# Side-chain substitutions in a minibinder against a flavin-nucleotide-binding protein

The target is a flavin-nucleotide-binding protein from Bacillota, possibly a single domain of it, with the sequence: MLPDKVRKLFQEHLWYIATYGDEPNVVPVGFKCVCDDGRLAIGAVLLETTLENIKANGKIAVSCANPLTGEAYQIKGTAKIVTEGEAYEHYQKLTEDTFKGTMSLKCAVIITPEKLINCSPNEHNKEDISL

Its site consists largely of loops and neighbouring helix residues, where hydrophobic side chains lie beside charged ones. The binder is a helical protein of 94 residues that starts as: NSASNLSKKDIEKLVDEAFDDLDKTGDVDALLDRLADKVTDANLDQLRYFKEALDKELDELAEEMKKGKKNTPRQKALARITFHVMFMTEPKSR

Folding the sequences together gives this model.
């Protein structure tokens, strides 16, 4: 389980999602949540390269920072693309509501955290936190 | 930074003119260049006005799609700028 302060940071600030194929790819995501079971979820409406990379190797990193305090963490883990289930249905409805029916959710992505890295500019920088 | 002085009417005009130009040129990047800095600098009230104006453009997109139009410049632009407004709204709403 992610520590409470990390969950709060990720609930309150934008995420940047890193994946790779032949080259690195980094994109922001707006449809995101920290699940009660400690996994992360995102809804994919516009993502393309990110999804291709996840299909190829399943590896993902998520960066999140509070720009006012400098608190920052990276979560590394495994991503799974889903087209059914609670996360998928939630983002399907959110996509419908947000875009007034003009756009469709491609999928949801479920992220299982495996490694938590402190990226804050303090004495704990680069500390690995076992998950 | 200082809030921009754009009123609700100013924002409605900006969005309307940007999408009118998009309809003529098909140039999504030009639309984003016109609007992106203003969305980035917007306060919560202005972000709400942007979303309201974009909702009108979404209604027009919905009518076009009922007529069989697909993968249009309007659809691409609305997807990107609507997410931009959401990205700016979430941190400012706390």
């Amino acid at each position: 389980m992610l520590p409470d302060k990390v969950r709060k940071l990720f609930q309150e600030h934008l995420w940047y999602i890193a994946t790779y194929g032949d080259e690195p790819n980094v994109v922001p995501v707006g449809f995101k949540c920290v699940c009660d079971d400690g996994r992360l979820a995102i809804g994919a409406v516009l993502l393309e390269t990110t999804l291709e990379n996840i299909k190829a190797n399943g590896k993902i990193a998520v960066s999140c920072a509070n720009p006012l305090t400098g608190e920052a963490y990276q979560i590394k883990g495994t991503a799974k693309i889903v087209t059914e289930g609670e996360a998928y249905e939630h983002y399907q409805k959110l996509t419908e509501d947000t875009f007034k029916g003009t756009m469709s959710l491609k999928c949801a992505v479920i992220i299982t955290p495996e490694k938590l890295i402190n990226c804050s500019p303090n004495e704990h920088n680069k500390e690995d936190i076992s998950l | 930074n200082s809030a921009s002085n754009l009123s609700k009417k100013d924002i409605e005009k900006l969005v309307d003119e940007a999408f009118d130009d998009l309809d003529k040129t098909g140039d999504v990047d030009a639309l984003l260049d016109r609007l992106a800095d203003k969305v980035t600098d917007a306060n919560l009230d202005q972000l709400r006005y942007f979303k309201e104006a974009l909702d009108k453009e979404l209604d027009e997109l919905a009518e076009e799609m009922k007529k069989g139009k697909k993968n249009t410049p309007r659809q691409k632009a609305l997807a990107r700028i609507t997410f931009h407004v959401m990205f700016m709204t979430e941190p400012k709403s706390r």

Binder helix 3 initially lies against target Phe99, Lys100 and Thr102, while helix 4 runs from target Met103 past Leu46 and Phe31 to Leu14 and Lys32. Each trial modifies the parent sequence, the best design so far. All structures and binding outcomes come from computation rather than measurement.

## Trial 1

The Leu78Phe/Ala79Ile/Phe83Gln change is predicted to hurt binding severely. In the parent, binder Phe83 contacts target Phe31, Val45, Leu46 and Phe99, and Ala79 meets target Leu46 and Met103. The variant cannot be placed reliably. Polar glutamine plausibly suits this hydrophobic patch poorly, although the larger side chains at 78 and 79 may contribute.

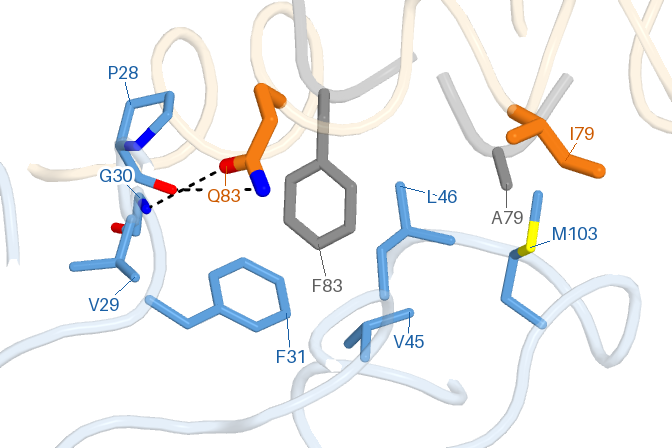
Phe83Gln and Ala79Ile near target Phe31, Val45, Leu46 and Met103, with old side chains gray, new ones orange and target residues blue. Dashes in these pictures mark polar contacts in a single prediction; the discussion ignores those that don't recur across predictions.

## Trial 2

Phe83Ile/Glu90Gln is computed to be favorable and gives the new parent sequence. Ile83 keeps target Leu46 and Phe99 but releases Phe31 and Val45. Gln90 trades a salt bridge with target Lys32 for packing against Leu14 and Gly30 and a hydrogen bond to the Gly30 backbone. The neutral amide may compensate for the reduced hydrophobic contact.

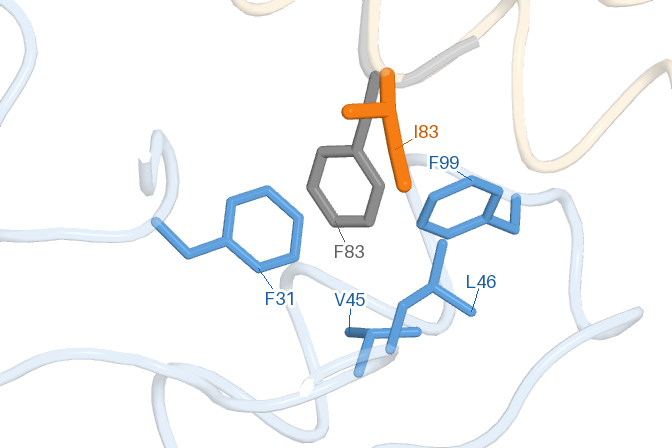
Phe83Ile beside target Phe31, Val45, Leu46 and Phe99.

## Trial 3

Asp55Asn/Ala62Met/Thr82Ile makes the binder far inferior to the parent sequence in predicted binding. Previously Asp55 rested on target Lys100, Ala62 grazed Lys100 and Thr102, and Thr82 met Phe99; now no dependable arrangement emerges. Added bulk at binder position 62 or 82 may crowd this stretch.

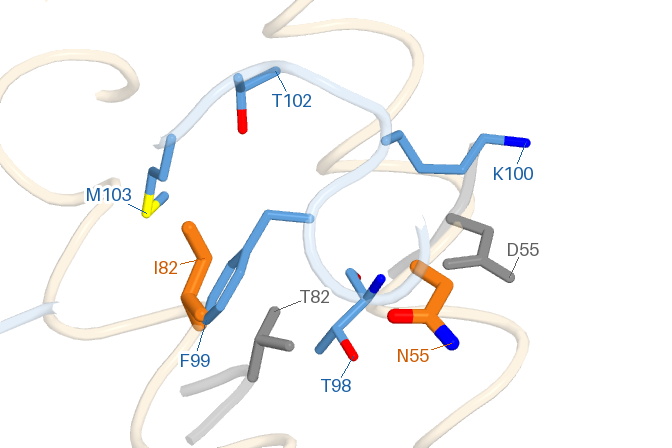
Thr82Ile and Asp55Asn, overlaid on the parent pose, near target Phe99 and Lys100.

## Trial 4

The Met65Val/Gln90Tyr/Ser93Ala variant loses much of its predicted affinity. The shorter Val65 scarcely reaches target Thr102, and Ala93 gives up the serine's contact with target Leu68. Tyr90 lies against target Gly30 and Lys32 without the backbone hydrogen bond. These losses may add up.

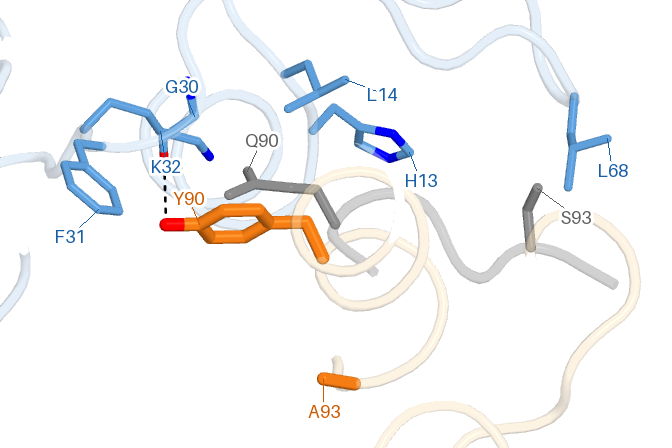
Gln90Tyr and Ser93Ala near target Gly30, Lys32 and Leu68.

## Trial 5

The Leu58Met/Leu61Val/Leu78Asp change greatly hurts modelled binding. Parent Leu58 covers target Phe99 and Lys100, and Leu61 covers target Thr102, whereas the variant's placement is uncertain. Binder Leu78 has no stable target contact, so a charge there might act by disturbing the binder's own packing.

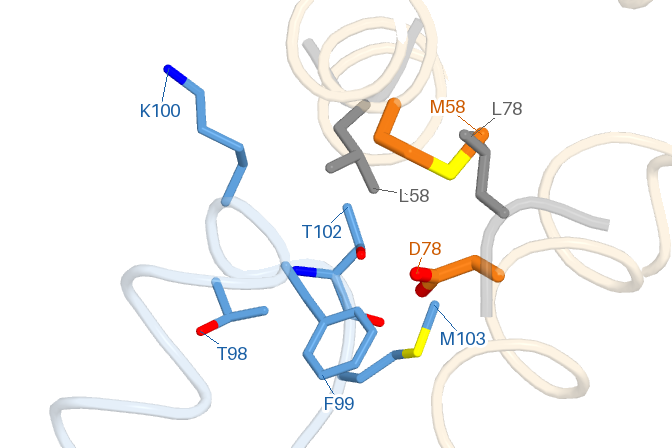
Leu58Met and Leu78Asp, overlaid on the parent pose, near target Phe99, Lys100 and Met103.

## Trial 6

Thr82Val/Met86Asp/Gln90Tyr has essentially no effect on predicted binding, and the parent stays. Val82 retains target Phe99, while Asp86 loses most of methionine's contact with target Gly30 and Phe31. Tyr90 here preserves the hydrogen bond to target Gly30 and adds Lys32, suggesting that tyrosine alone does not explain trial 4.

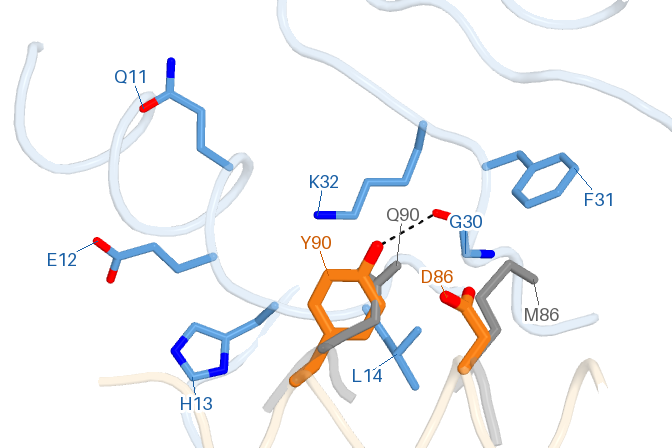
Gln90Tyr and Met86Asp near target Leu14, Gly30, Phe31 and Lys32.

## Trial 7

Ala79Ser/Phe87Ile is expected to leave binding far inferior to the parent's. In the parent, Ala79 touches target Met103, and Phe87 spans target Leu14, Pro28, Val29 and Gly30. No convincing complex remains, perhaps because branched isoleucine cannot match the ring's reach, or because serine brings polarity to a nonpolar contact.

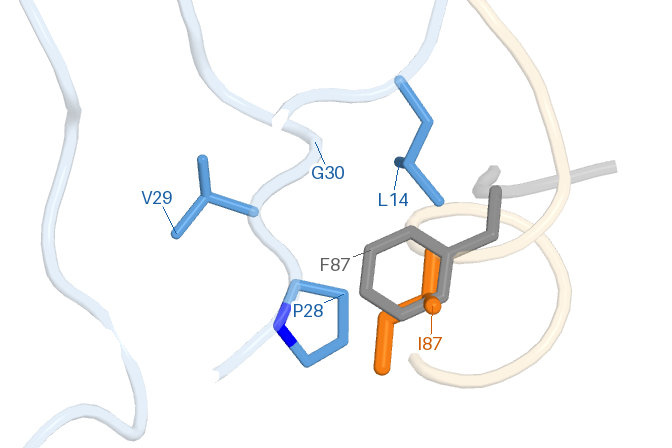
Phe87Ile beside target Leu14, Pro28, Val29 and Gly30.

## Trial 8

The Leu58Ser/Met86Tyr/Phe87Met variant suffers a large loss of computed affinity. The substitutions alter both contacting helices at once: Leu58 lay on target Phe99 and Lys100, and Met86 and Phe87 around target Gly30. Without a trustworthy model of the complex, the cause remains unresolved.

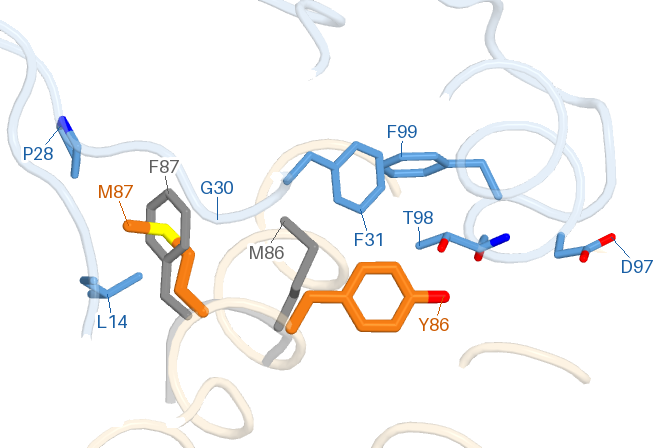
Phe87Met and Met86Tyr, overlaid on the parent pose, near target Leu14, Gly30 and Phe31.

## Trial 9

The Thr72Pro/Ala79Tyr/Pro91Gln change helps predicted binding and is carried forward. Where alanine reached only target Met103, Tyr79 also covers Val45, Leu46 and Phe99, so its ring probably fills available hydrophobic space. Gln91 adds a hydrogen bond to the target Glu12 backbone and may share the credit. Binder position 72 makes no lasting contact in either form.

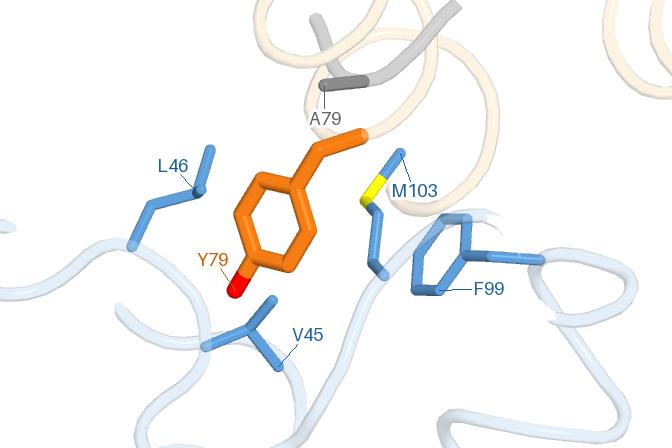
Ala79Tyr among target Val45, Leu46, Phe99 and Met103.

## Trial 10

Asp59Glu/Ile83Met/Met86Tyr is modelled as favorable and enters the parent sequence. Flexible Met83 adds target Gly30 to Phe31 and Phe99, and Tyr86 exchanges target Thr98 for Phe31 and Leu94, plausibly improving nonpolar coverage. The salt bridge to target Lys100 passes from binder position 59 to Asp55.

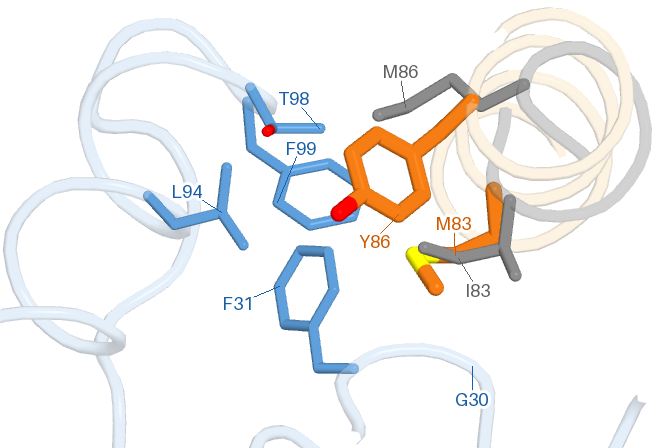
Ile83Met and Met86Tyr near target Gly30, Phe31, Leu94 and Phe99.

## Trial 11

Asp55Ser/Leu58Pro/Phe87Trp renders the binder far inferior to the parent in computed binding. No reliable pose is found. Serine cannot keep Asp55's salt bridge to target Lys100, proline probably distorts helix 3 where Leu58 met target Phe99, and tryptophan may be too bulky beside target Leu14.

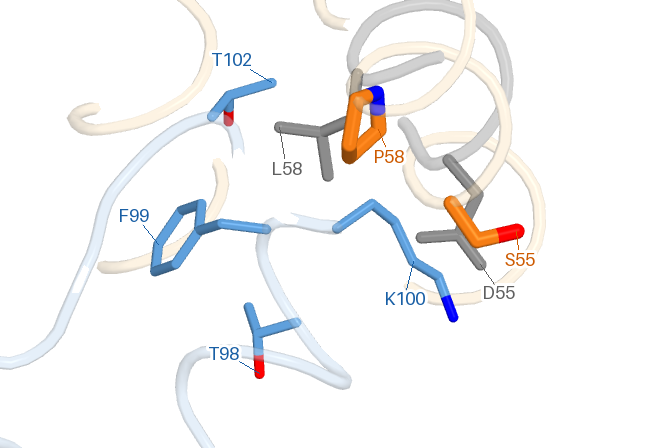
Leu58Pro and Asp55Ser near target Phe99, Lys100 and Thr102.

## Trial 12

The Gln75Lys/Thr82Ser variant roughly keeps its predicted affinity and is not adopted. Lys75 settles against target Met103, which glutamine only brushed. Ser82 still meets target Phe99, suggesting that threonine's methyl group is dispensable.

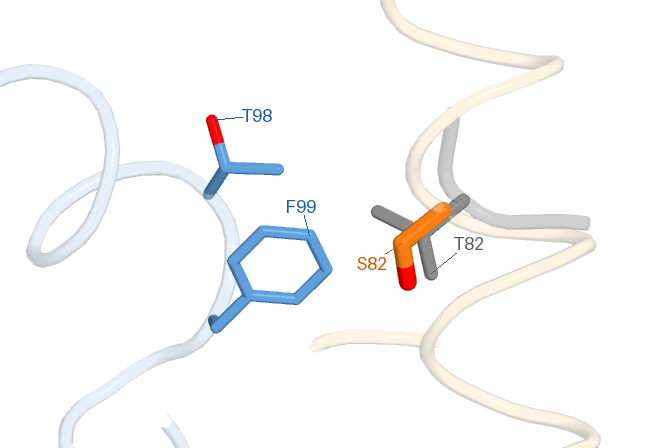
Thr82Ser beside target Thr98 and Phe99.

## Trial 13

The Phe19Leu/Leu58Ser/Thr82Val change is about neutral for modelled binding, leaving the parent in place. Ser58 keeps target Lys100 but loses Phe99, while Val82 touches target Thr98 as well as Phe99. Binder position 19 stays outside the interface. New contacts from binder Glu59 and Ala62 to target Lys100 and Gly101, respectively, may offset the missing leucine.

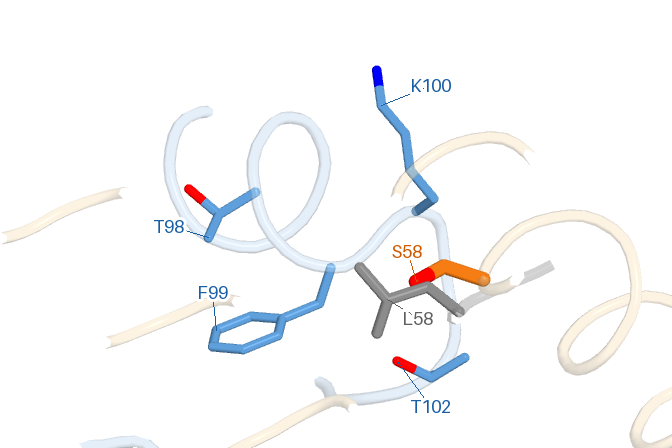
Leu58Ser near target Phe99, Lys100 and Thr102.

## Trial 14

Met83Glu/Phe87Ile/Gln91His is predicted to be strongly unfavorable. Glu83 abandons target Gly30 and Phe31 and only skims Phe99. Ile87 shifts from target Leu14 to Gly30, and binder position 91 remains marginal. A carboxylate facing hydrophobic surface is a likely cause, echoing trial 1, though Ile87 also accompanies the loss in trial 7.

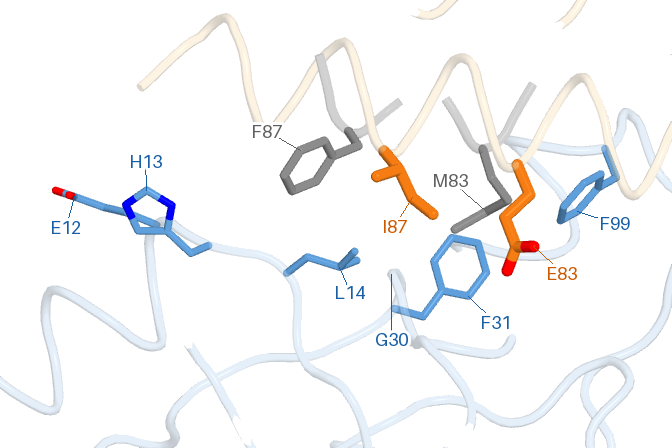
Met83Glu and Phe87Ile near target Leu14, Gly30, Phe31 and Phe99.

## Trial 15

Asp55Asn/Tyr79Ile/Phe87Tyr makes expected binding inferior to the parent's. Ile79 holds target Leu46 and Met103 but misses Val45 and Phe99, and uncharged Asn55 touches target Lys100 without a salt bridge. Either loss could matter, whereas Tyr87 preserves the contact with target Leu14.

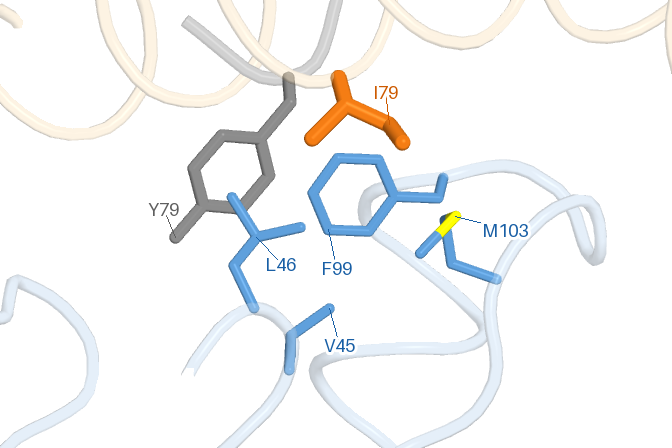
Tyr79Ile among target Val45, Leu46, Phe99 and Met103.

## Trial 16

The Phe19Val/Thr82Ser/Phe87Met variant gains predicted affinity and is retained. Met87 reaches target Gly30 in addition to Leu14, Ser82 keeps target Phe99, and Val19 makes no persistent contact. Since Ser82 appears in the neutral trial 12, methionine's adaptable shape is a reasonable explanation, although an indirect effect of Val19 remains possible.

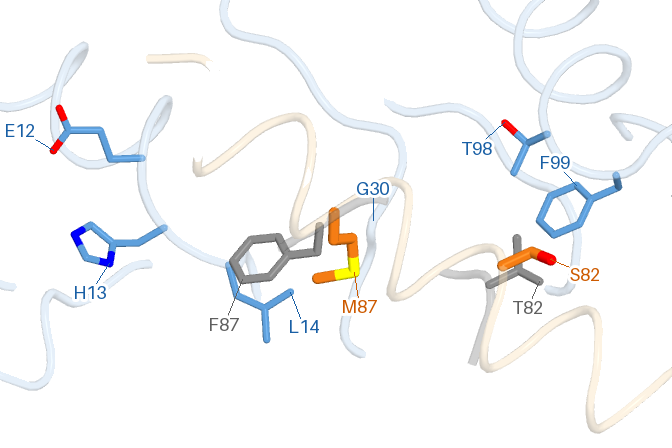
Phe87Met and Thr82Ser near target Leu14, Gly30 and Phe99.

## What the target wants from a binder

Trial 16 gives the best design overall, far ahead of the start in predicted binding. It carries Phe19Val/Asp59Glu/Thr72Pro/Ala79Tyr/Thr82Ser/Phe83Met/Met86Tyr/Phe87Met/Glu90Gln/Pro91Gln, and its sequence is: NSASNLSKKDIEKLVDEAVDDLDKTGDVDALLDRLADKVTDANLDQLRYFKEALDKELEELAEEMKKGKKNPPRQKALYRISMHVYMMTQQKSR

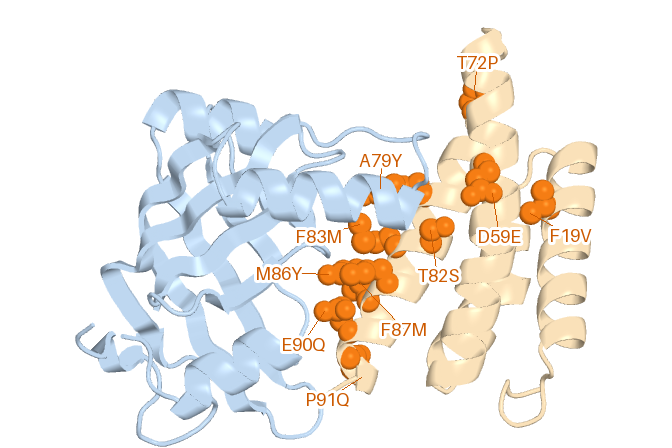
The final complex, with the target pale blue, the binder pale orange and side chains that differ from the start as orange spheres.

The predictions favor a broad hydrophobic face on binder helix 4. It has an aromatic ring at 79 over target Val45, Leu46, Phe99 and Met103, and another at 86 against target Phe31 and Leu94. Flexible methionines suit position 83, facing target Gly30, Phe31 and Phe99, and position 87, facing target Leu14 and Gly30. A small residue suffices at 82.

On helix 3, the favored design pairs acidic Asp55 with target Lys100 and sets nonpolar Leu58, Leu61 and Met65 along target Thr102, though serine can be tolerated at 58. Binder Lys51 and Gln75 supply hydrogen bonds to the target backbone.

The predictions argue against polar or charged residues at binder position 83, isoleucine at 87, proline at 58 and aspartate at 78. Each of these preferences is an inference, because every substitution is tested alongside others.